# Substitutions in a minibinder against a CopG domain protein

The binder covers a long, mostly helical surface of a bacterial ribbon-helix-helix CopG domain-containing protein, where nonpolar side chains lie among charged ones. All structures and binding outcomes here are computed, and none comes from an experiment.

Target sequence: MEMGRTTKVVGFSVPPALEREMELVAKQERRTKSELFREMFRLYKRFRQQQDQEDEAWVMNLIREAKEEQATNPKSPDELVADLKAFAYEFSKRAKELGITGKDVNRIIYESRKRWGTA

Starting binder, 91 residues: MDFLSALVALAERIEKRLDEAESEEEKIRIIIKGISIFGALAESTSSEEEADEISESYRRFLIYGTEPAKDREQDPSFQTLLRDMEKVLRQ

Computed backbone of the complex, before any changes:
């Protein structure tokens, strides 16, 4: 039977003050350190998932709003090109000022196409 | 759907969000999201090949635009990228 042990041991070092604090919290909540760690990790995963969901919702709303505005207020091709040039200059300047590099741009676009392309 | 019109409208909304942002961290997040949206918008066009061409042209434009401003202003290659983008977007 492959079912002799259903858990794995995970080890890591922590500062002594943190270890004492973890012990106190576990005792107060009547939990083992293992149980406390599992709860901490579950909450961390939920927080990360919520952040990702909020980011995705924000993006999808912007795309929907942009498509609706395009349908109701069209611009000439020359106006559109001029607006894109102005946007590219300002957006790239702001991105550079904040430390976003060309390599970052390439990575973000690649990851974005991978994420959105499956939808 | 006209990809160019949708892209411009999206750009305008991103700029508005950037102007409203109160912190540097929020601005960085908006910029990263703005860059990532091009993939989603390109995928909403009528053909995968056309979407790839437009997305690639815009990707090169944004990558070039994030290089040092000195190089960008004096580099004829930047003007060539702008003309290439206009050509692709006017199809």
């Amino acid at each position: 039977m492959e079912m002799g042990r259903t858990t794995k041991v995970v080890g890591f070092s922590v500062p002594p003050a943190l270890e004492r604090e973890m012990e106190l919290v576990a005792k107060q909540e009547r939990r083992t350190k293992s149980e406390l760690f599992r709860e901490m990790f579950r909450l961390y995963k939920r927080f990360r998932q919520q952040q990702d969901q909020e980011d995705e919702a924000w993006v999808m709303n912007l795309i929907r709003e942009a498509k609706e505005e395009q349908a109701t207020n069209p611009k000439s091709p020359d106006e559109l090109v001029a607006d894109l040039k102005a946007f590219a200059y300002e957006f790239s300047k702001r991105a550079k000022e904040l430390g976003i590099t060309g390599k970052d741009v390439n990575r973000i676009i690649y990851e974005s196409r991978k994420r959105w392309g499956t939808a | 759907m006209d990809f160019l019109s949708a892209l411009v409208a999206l750009a305008e909304r991103i700029e508005k969000r950037l102007d409203e942002a109160e912190s540097e961290e929020e601005k960085i997040r908006i910029i990263i999201k703005g860059i990532s949206i091009f993939g989603a918008l390109a995928e909403s066009t009528s053909s995968e090949e056309e979407a790839d061409e437009i997305s690639e042209s815009y990707r090169r434009f944004l990558i070039y635009g994030t290089e040092p401003a000195k190089d960008r202003e004096q580099d004829p290659s930047f003007q060539t990228l702008l003309r290439d983008m206009e050509k692709v977007l006017r199809q």

Each design makes substitutions in the parent sequence, meaning the best binder up to that point, and is compared with it.

## p.Ile14Tyr + p.Ile31Leu

Q: Binder Ile14 (helix 1) touches target Phe87 and Phe91, and binder Ile31 (helix 2) touches target Phe91, Arg94, Ala95 and Ile100. Is this design predicted to bind worse than the parent sequence?

A: Yes, it is. No reliable bound arrangement emerges, suggesting that this patch is sensitive to side-chain shape at one or both positions.

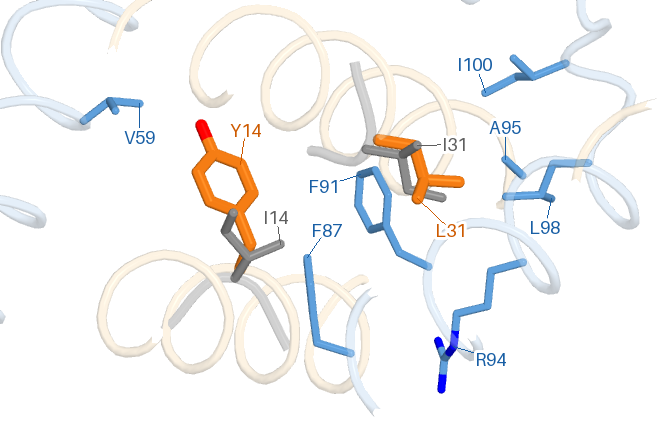
p.Ile14Tyr + p.Ile31Leu near target Phe87, Phe91 and Ile100, with old side chains gray, new ones orange and target residues blue. In every panel, a dashed line is a polar contact in that particular model; only those that persist from model to model count as bonds in the text.

## p.Ala6Tyr + p.Ile63Arg

Q: Binder Ala6 (helix 1) grazes target Ala66, and binder Ile63 (helix 3) meets target Gly102, Val105 and Asn106. True or false: these substitutions weaken predicted binding.

A: False; it hardly shifts. Tyr6 covers target Ala66 and Lys67, while Arg63 keeps only target Asn106, now hydrogen bonded. Gains and losses may cancel.

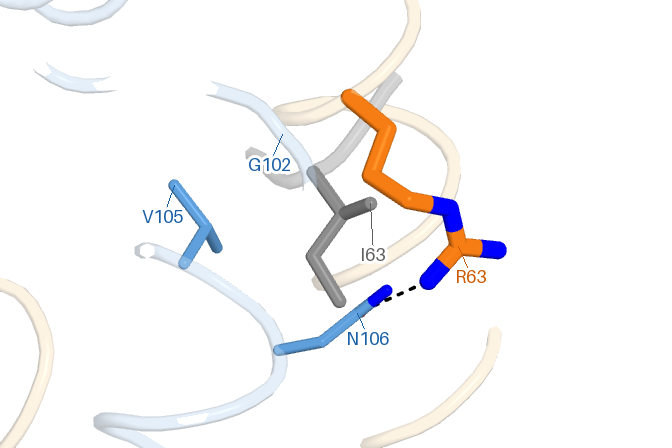
p.Ile63Arg beside target Gly102, Val105 and Asn106.

## p.Ala6Phe + p.Arg90Asp

Q: Binder Ala6 skims target Ala66, and binder Arg90 (helix 4) forms a salt bridge with target Asp78. How does predicted affinity change?

A: It holds steady. Phe6 reaches target Ile63, Ala66 and Lys67, perhaps making up for the lost salt bridge.

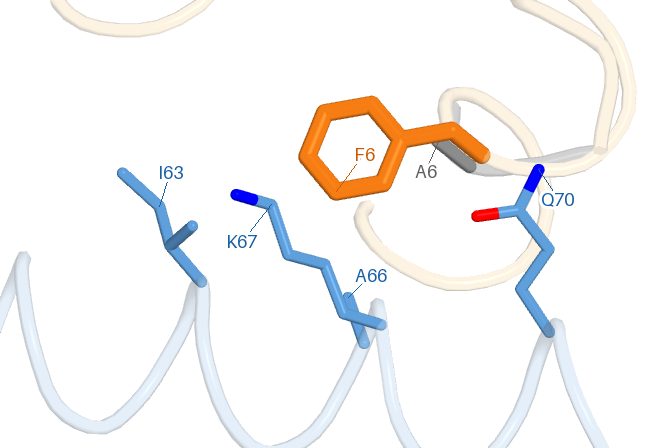
p.Ala6Phe beside target Ile63, Ala66 and Lys67.

## p.Ile31Asp + p.Glu86Arg

Q: Binder Ile31 sits against the target's Phe91 patch, while binder Glu86 (helix 4) touches target Val81 and pairs with target Lys85. Any binding penalty?

A: Yes, a predicted penalty, and the complex cannot be modelled with confidence. Burying a carboxylate and placing arginine beside lysine are both plausible costs.

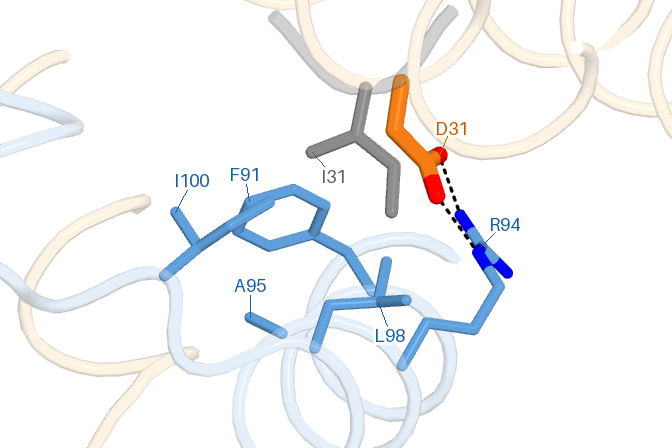
p.Ile31Asp among target Phe91, Ala95 and Ile100.

## p.Gly39Phe + p.Glu43Lys

Q: In binder helix 2, Gly39 only brushes target Ser112, Arg113 and Trp116, as Glu43 does target Gly117. Is this design a worse binder than the parent sequence?

A: No, it is predicted to bind better and becomes the parent sequence. Phe39 rests on target Ile109, while Lys43 merely grazes target Thr118. Added nonpolar burial may explain the gain, though neither substitution is tested alone.

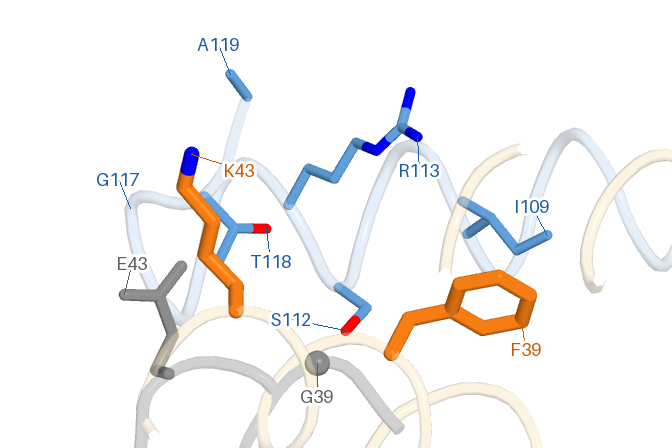
p.Gly39Phe + p.Glu43Lys near target Ile109, Ser112 and Thr118.

## p.Lys43Leu + p.Phe61His

Q: Binder Lys43 grazes target Thr118, and binder Phe61 (helix 3) lies against target Ala88 and Tyr89. True or false: this pair makes a weaker binder.

A: True, predicted binding weakens. Leu43 reaches target Arg113, but His61 scarcely meets the target. The smaller, more polar ring probably covers this surface less well.

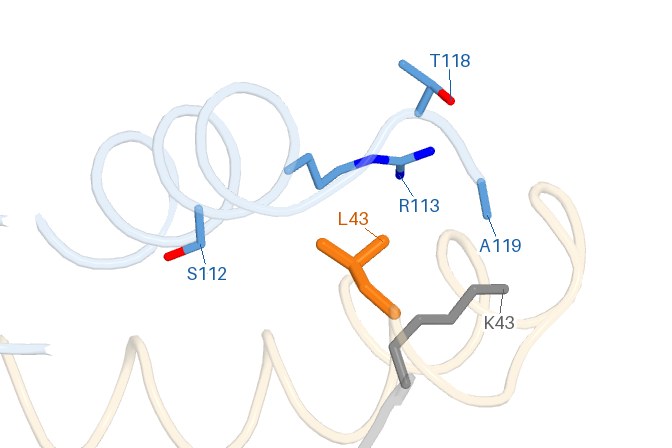
p.Lys43Leu near target Arg113 and Thr118.

## p.Ala6Phe + p.Lys33Arg

Q: Binder Ala6 now lacks a stable contact, and binder Lys33 (helix 2) pairs with target Asp55. What happens to predicted affinity?

A: It rises sharply, and both substitutions carry forward. Phe6 covers target Ala66 and Lys67. Arg33 keeps the salt bridge and adds target Trp58, whose ring suits a flat guanidinium group. Phe6 brings no net gain alongside p.Arg90Asp, so either Arg33 matters more or that earlier partner masks a benefit.

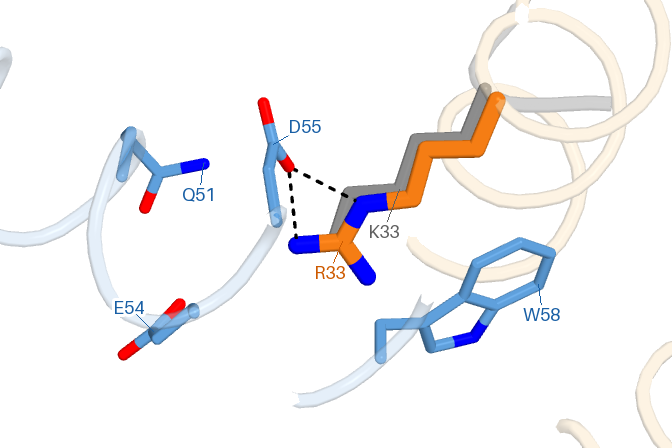
p.Lys33Arg beside target Asp55 and Trp58.

## p.Ile28Lys + p.Gln79Glu

Q: Binder Ile28 (helix 2) touches target Leu98, while binder Gln79 (helix 4) has no consistent target partner. Is there a cost to binding?

A: Yes, a predicted one. Lys28 shifts to target Ile100, and Glu79 remains unengaged. These contacts leave the cause unclear.

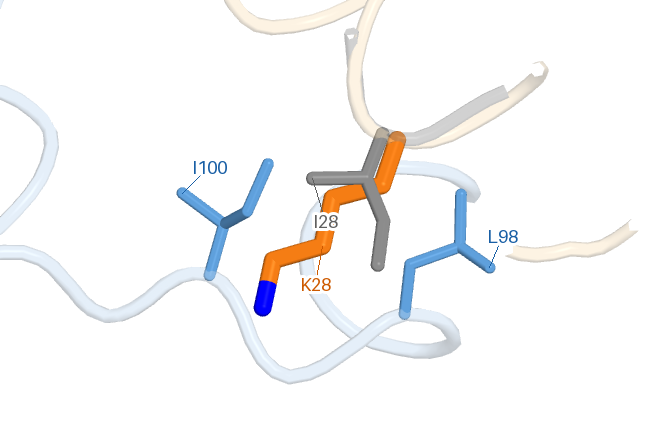
p.Ile28Lys near target Leu98 and Ile100.

## p.Arg13Lys + p.Ile63Val

Q: Binder Arg13 (helix 1) touches target Ala66 and pairs with target Glu65, while binder Ile63 meets target Gly102, Val105 and Asn106. Does this design bind worse?

A: No, modelled binding improves, making this the parent sequence. Lys13 moves the salt bridge to target Glu69, and Val63 gives up target Asn106. Lysine may ease repulsion between that glutamate and binder Glu12, but the two substitutions' effects cannot be separated.

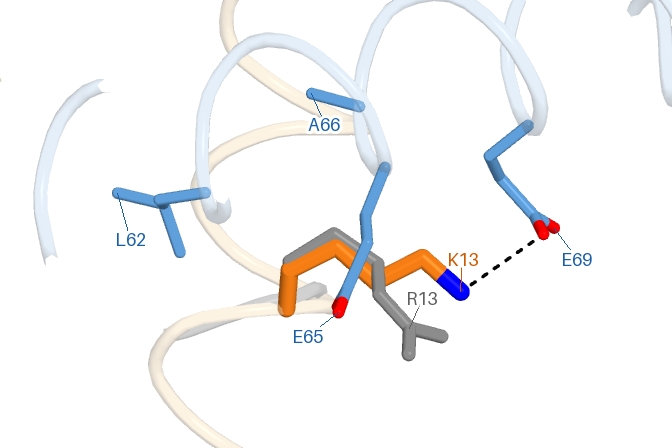
p.Arg13Lys beside target Glu65, Ala66 and Glu69.

## p.Leu4Phe + p.Asp52Arg

Q: Binder Leu4 (helix 1) rests on target Leu80, and binder Asp52 (helix 3) currently holds no lasting contact. True or false: predicted binding weakens.

A: True. Phe4 adds target Leu84 and Arg52 finds no partner, while binder Ser5 loses its hydrogen bond to target Gln70. The bulkier ring may nudge helix 1.

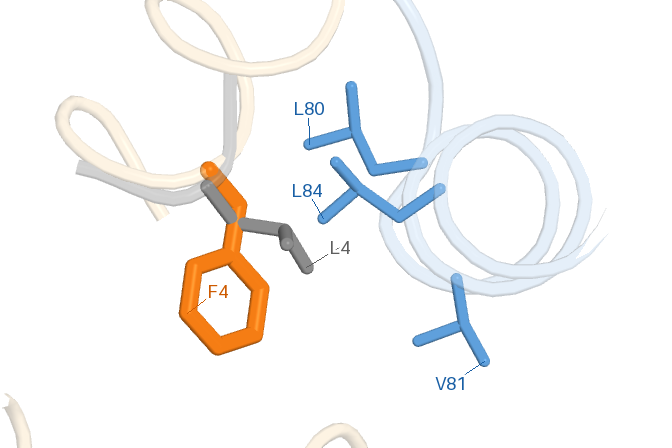
p.Leu4Phe beside target Leu80, Val81 and Leu84.

## p.Leu4Phe + p.Gln79Glu

Q: Binder Leu4 touches target Leu80, and binder Gln79 is unengaged. How does predicted affinity respond to this pairing?

A: It falls. Phe4 again adds target Leu84, but hydrogen bonds to target Tyr89 and Ser112 disappear elsewhere. The repeated loss casts suspicion on Phe4 without isolating it.

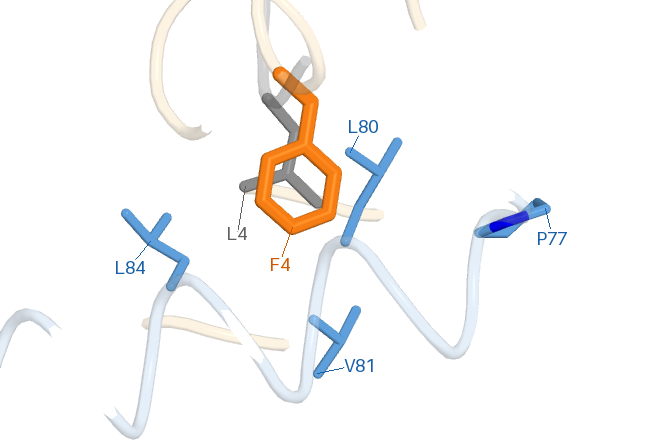
p.Leu4Phe near target Pro77, Leu80 and Leu84.

## p.Ile32Leu + p.Ile35Ser

Q: In binder helix 2, Ile32 touches target Ile108, and Ile35 spans target Phe91, Ile108 and Ile109. Any penalty from replacing them?

A: Yes, a large predicted penalty. Leu32 adds target Ile100, but Ser35 retains only target Ile109, and binder Ser36 loses its hydrogen bonds to target Ser112. Small, polar serine probably leaves a hydrophobic space unfilled.

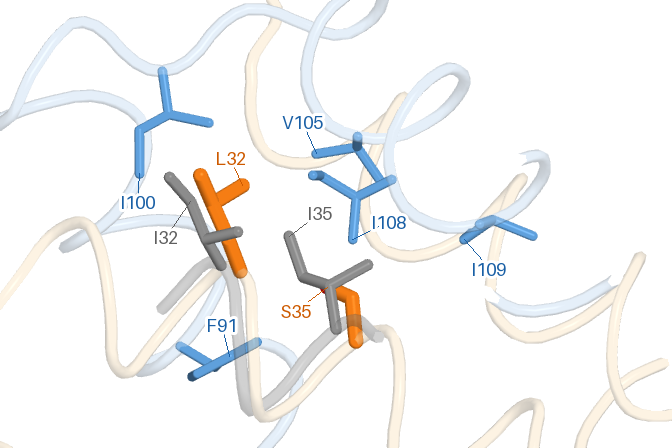
p.Ile32Leu + p.Ile35Ser among target Phe91, Ile108 and Ile109.

## p.Ser5Gly + p.Gln79Glu

Q: Binder Ser5 (helix 1) hydrogen bonds to target Gln70 and touches target Leu80, while binder Gln79 is unengaged. Is the result a worse binder?

A: Yes, far worse by prediction, although Glu79 gains a salt bridge to target Lys85. Gly5 loses the hydrogen bond and most of the packing, and its flexibility may loosen the helix.

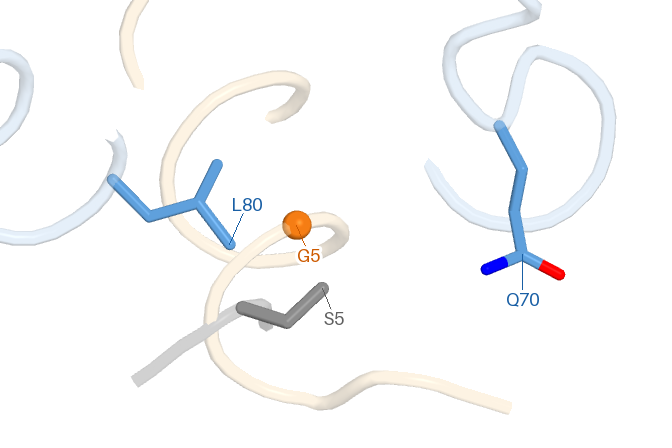
p.Ser5Gly near target Gln70 and Leu80.

## p.Leu7Phe + p.Ile28Lys

Q: Binder Leu7 (helix 1) meets target Leu84, and binder Ile28 meets target Leu98. True or false: these substitutions weaken binding.

A: False; computed binding barely moves. Phe7 only skims target Leu84, and Lys28 again finds target Ile100. Lys28 thus seems tolerable, hinting that Glu79 contributes to their earlier joint loss.

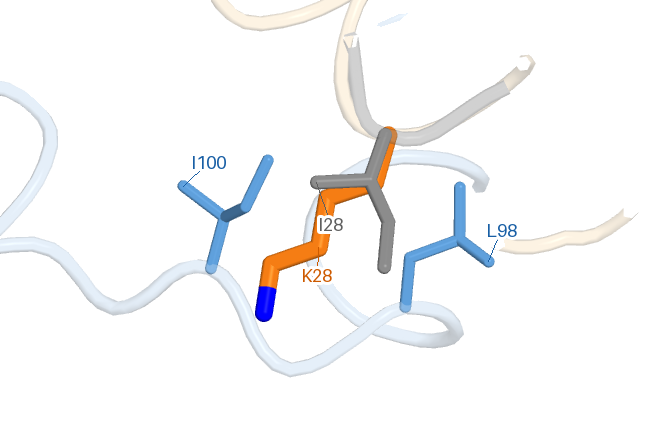
p.Ile28Lys beside target Leu98 and Ile100.

## p.Leu4Val + p.Arg59Gln

Q: Binder Leu4 touches target Leu80, while binder Arg59 (helix 3) hydrogen bonds to target Asn106 and lies on target Ile109. What is the effect on predicted affinity?

A: It drops. Gln59 preserves both contacts, whereas Val4 hardly reaches the target. Valine may be too short, though losing arginine's charge could also matter.

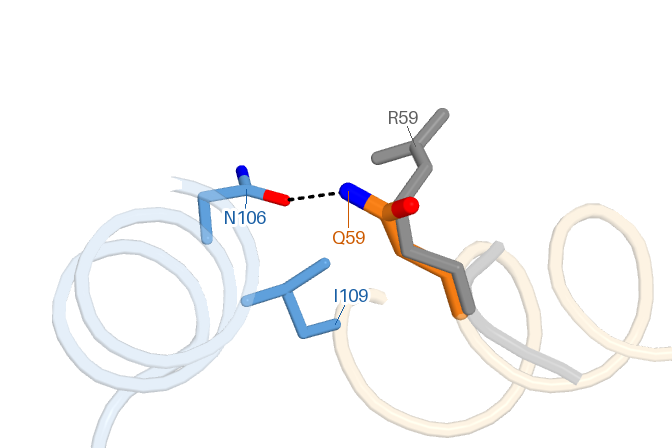
p.Arg59Gln beside target Asn106 and Ile109.

## p.Lys13Asn + p.Glu73Ser

Q: Binder Lys13 pairs with target Glu69, and binder Glu73, in a loop, hydrogen bonds to target Tyr89. Does binding pay a price?

A: Yes, a steep predicted one. Asn13 touches target Leu62 and trades the salt bridge for a hydrogen bond, while Ser73 disengages. Both lost interactions plausibly contribute.

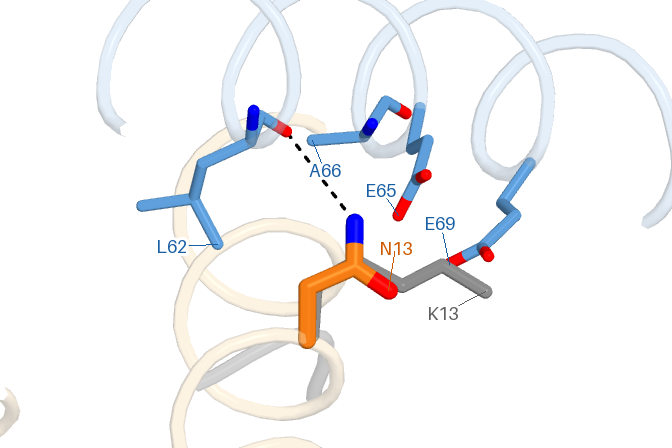
p.Lys13Asn near target Leu62, Glu65 and Glu69.

## p.Phe6Gln + p.Glu67Val

Q: Binder Phe6 covers target Ala66 and Lys67, and binder loop residue Glu67 makes a backbone hydrogen bond to target Lys96. Does this design bind worse than the parent sequence?

A: Yes, it is predicted to bind much worse. Gln6 keeps only target Lys67, Val67 has no stable contact, and hydrogen bonds to target Gln70 vanish. The ring may help seat helix 1, though the loop substitution could share the blame.

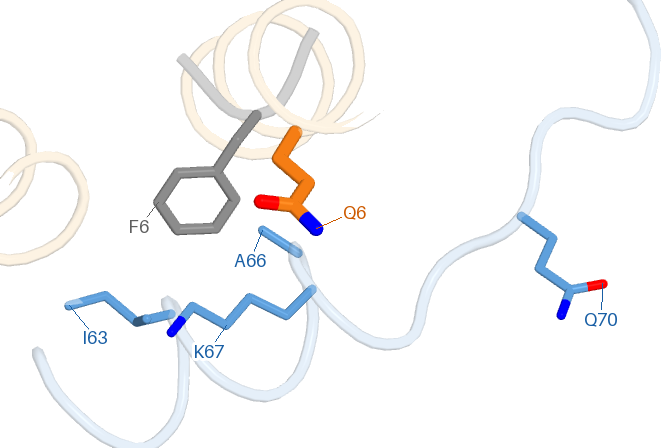
p.Phe6Gln beside target Ala66, Lys67 and Gln70.

## What this target wants from a binder

The best design carries p.Ala6Phe + p.Arg13Lys + p.Lys33Arg + p.Gly39Phe + p.Glu43Lys + p.Ile63Val. Its interface is confidently modelled, and it is predicted to bind far better than the starting binder.

Final sequence: MDFLSFLVALAEKIEKRLDEAESEEEKIRIIIRGISIFFALAKSTSSEEEADEISESYRRFLVYGTEPAKDREQDPSFQTLLRDMEKVLRQ

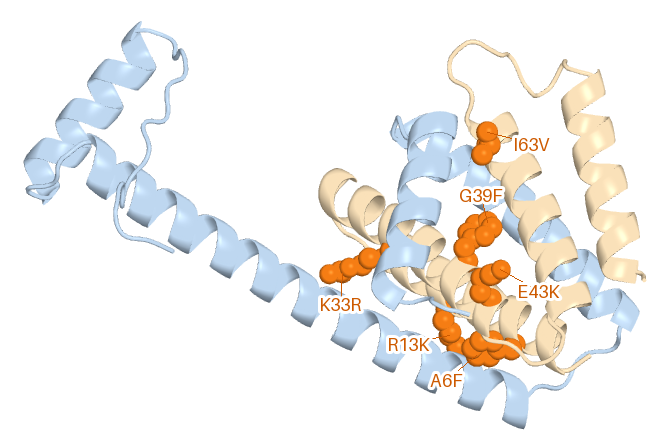
The final complex, with the target pale blue, the binder pale orange and substituted side chains as orange spheres.

The predictions favor a nonpolar center: binder Ile14, Ile31 and Ile35 around target Phe91, binder Phe39 on target Ile109, and binder Phe61 on target Ala88 and Tyr89. Early in binder helix 1, they favor leucine at 4, a hydrogen-bonding serine at 5 and phenylalanine at 6. Among polar contacts, they favor binder Lys13 with target Glu69, binder Arg33 with target Asp55 and Trp58, and binder Glu73 with target Tyr89.

Because the substitutions come in pairs, each preference is an inference. The predictions argue against polar or reshaped side chains in the nonpolar center, phenylalanine or valine at binder position 4, glycine at 5 and probably glutamate at 79. An added contact does not ensure a predicted gain, especially when existing hydrogen bonds are lost.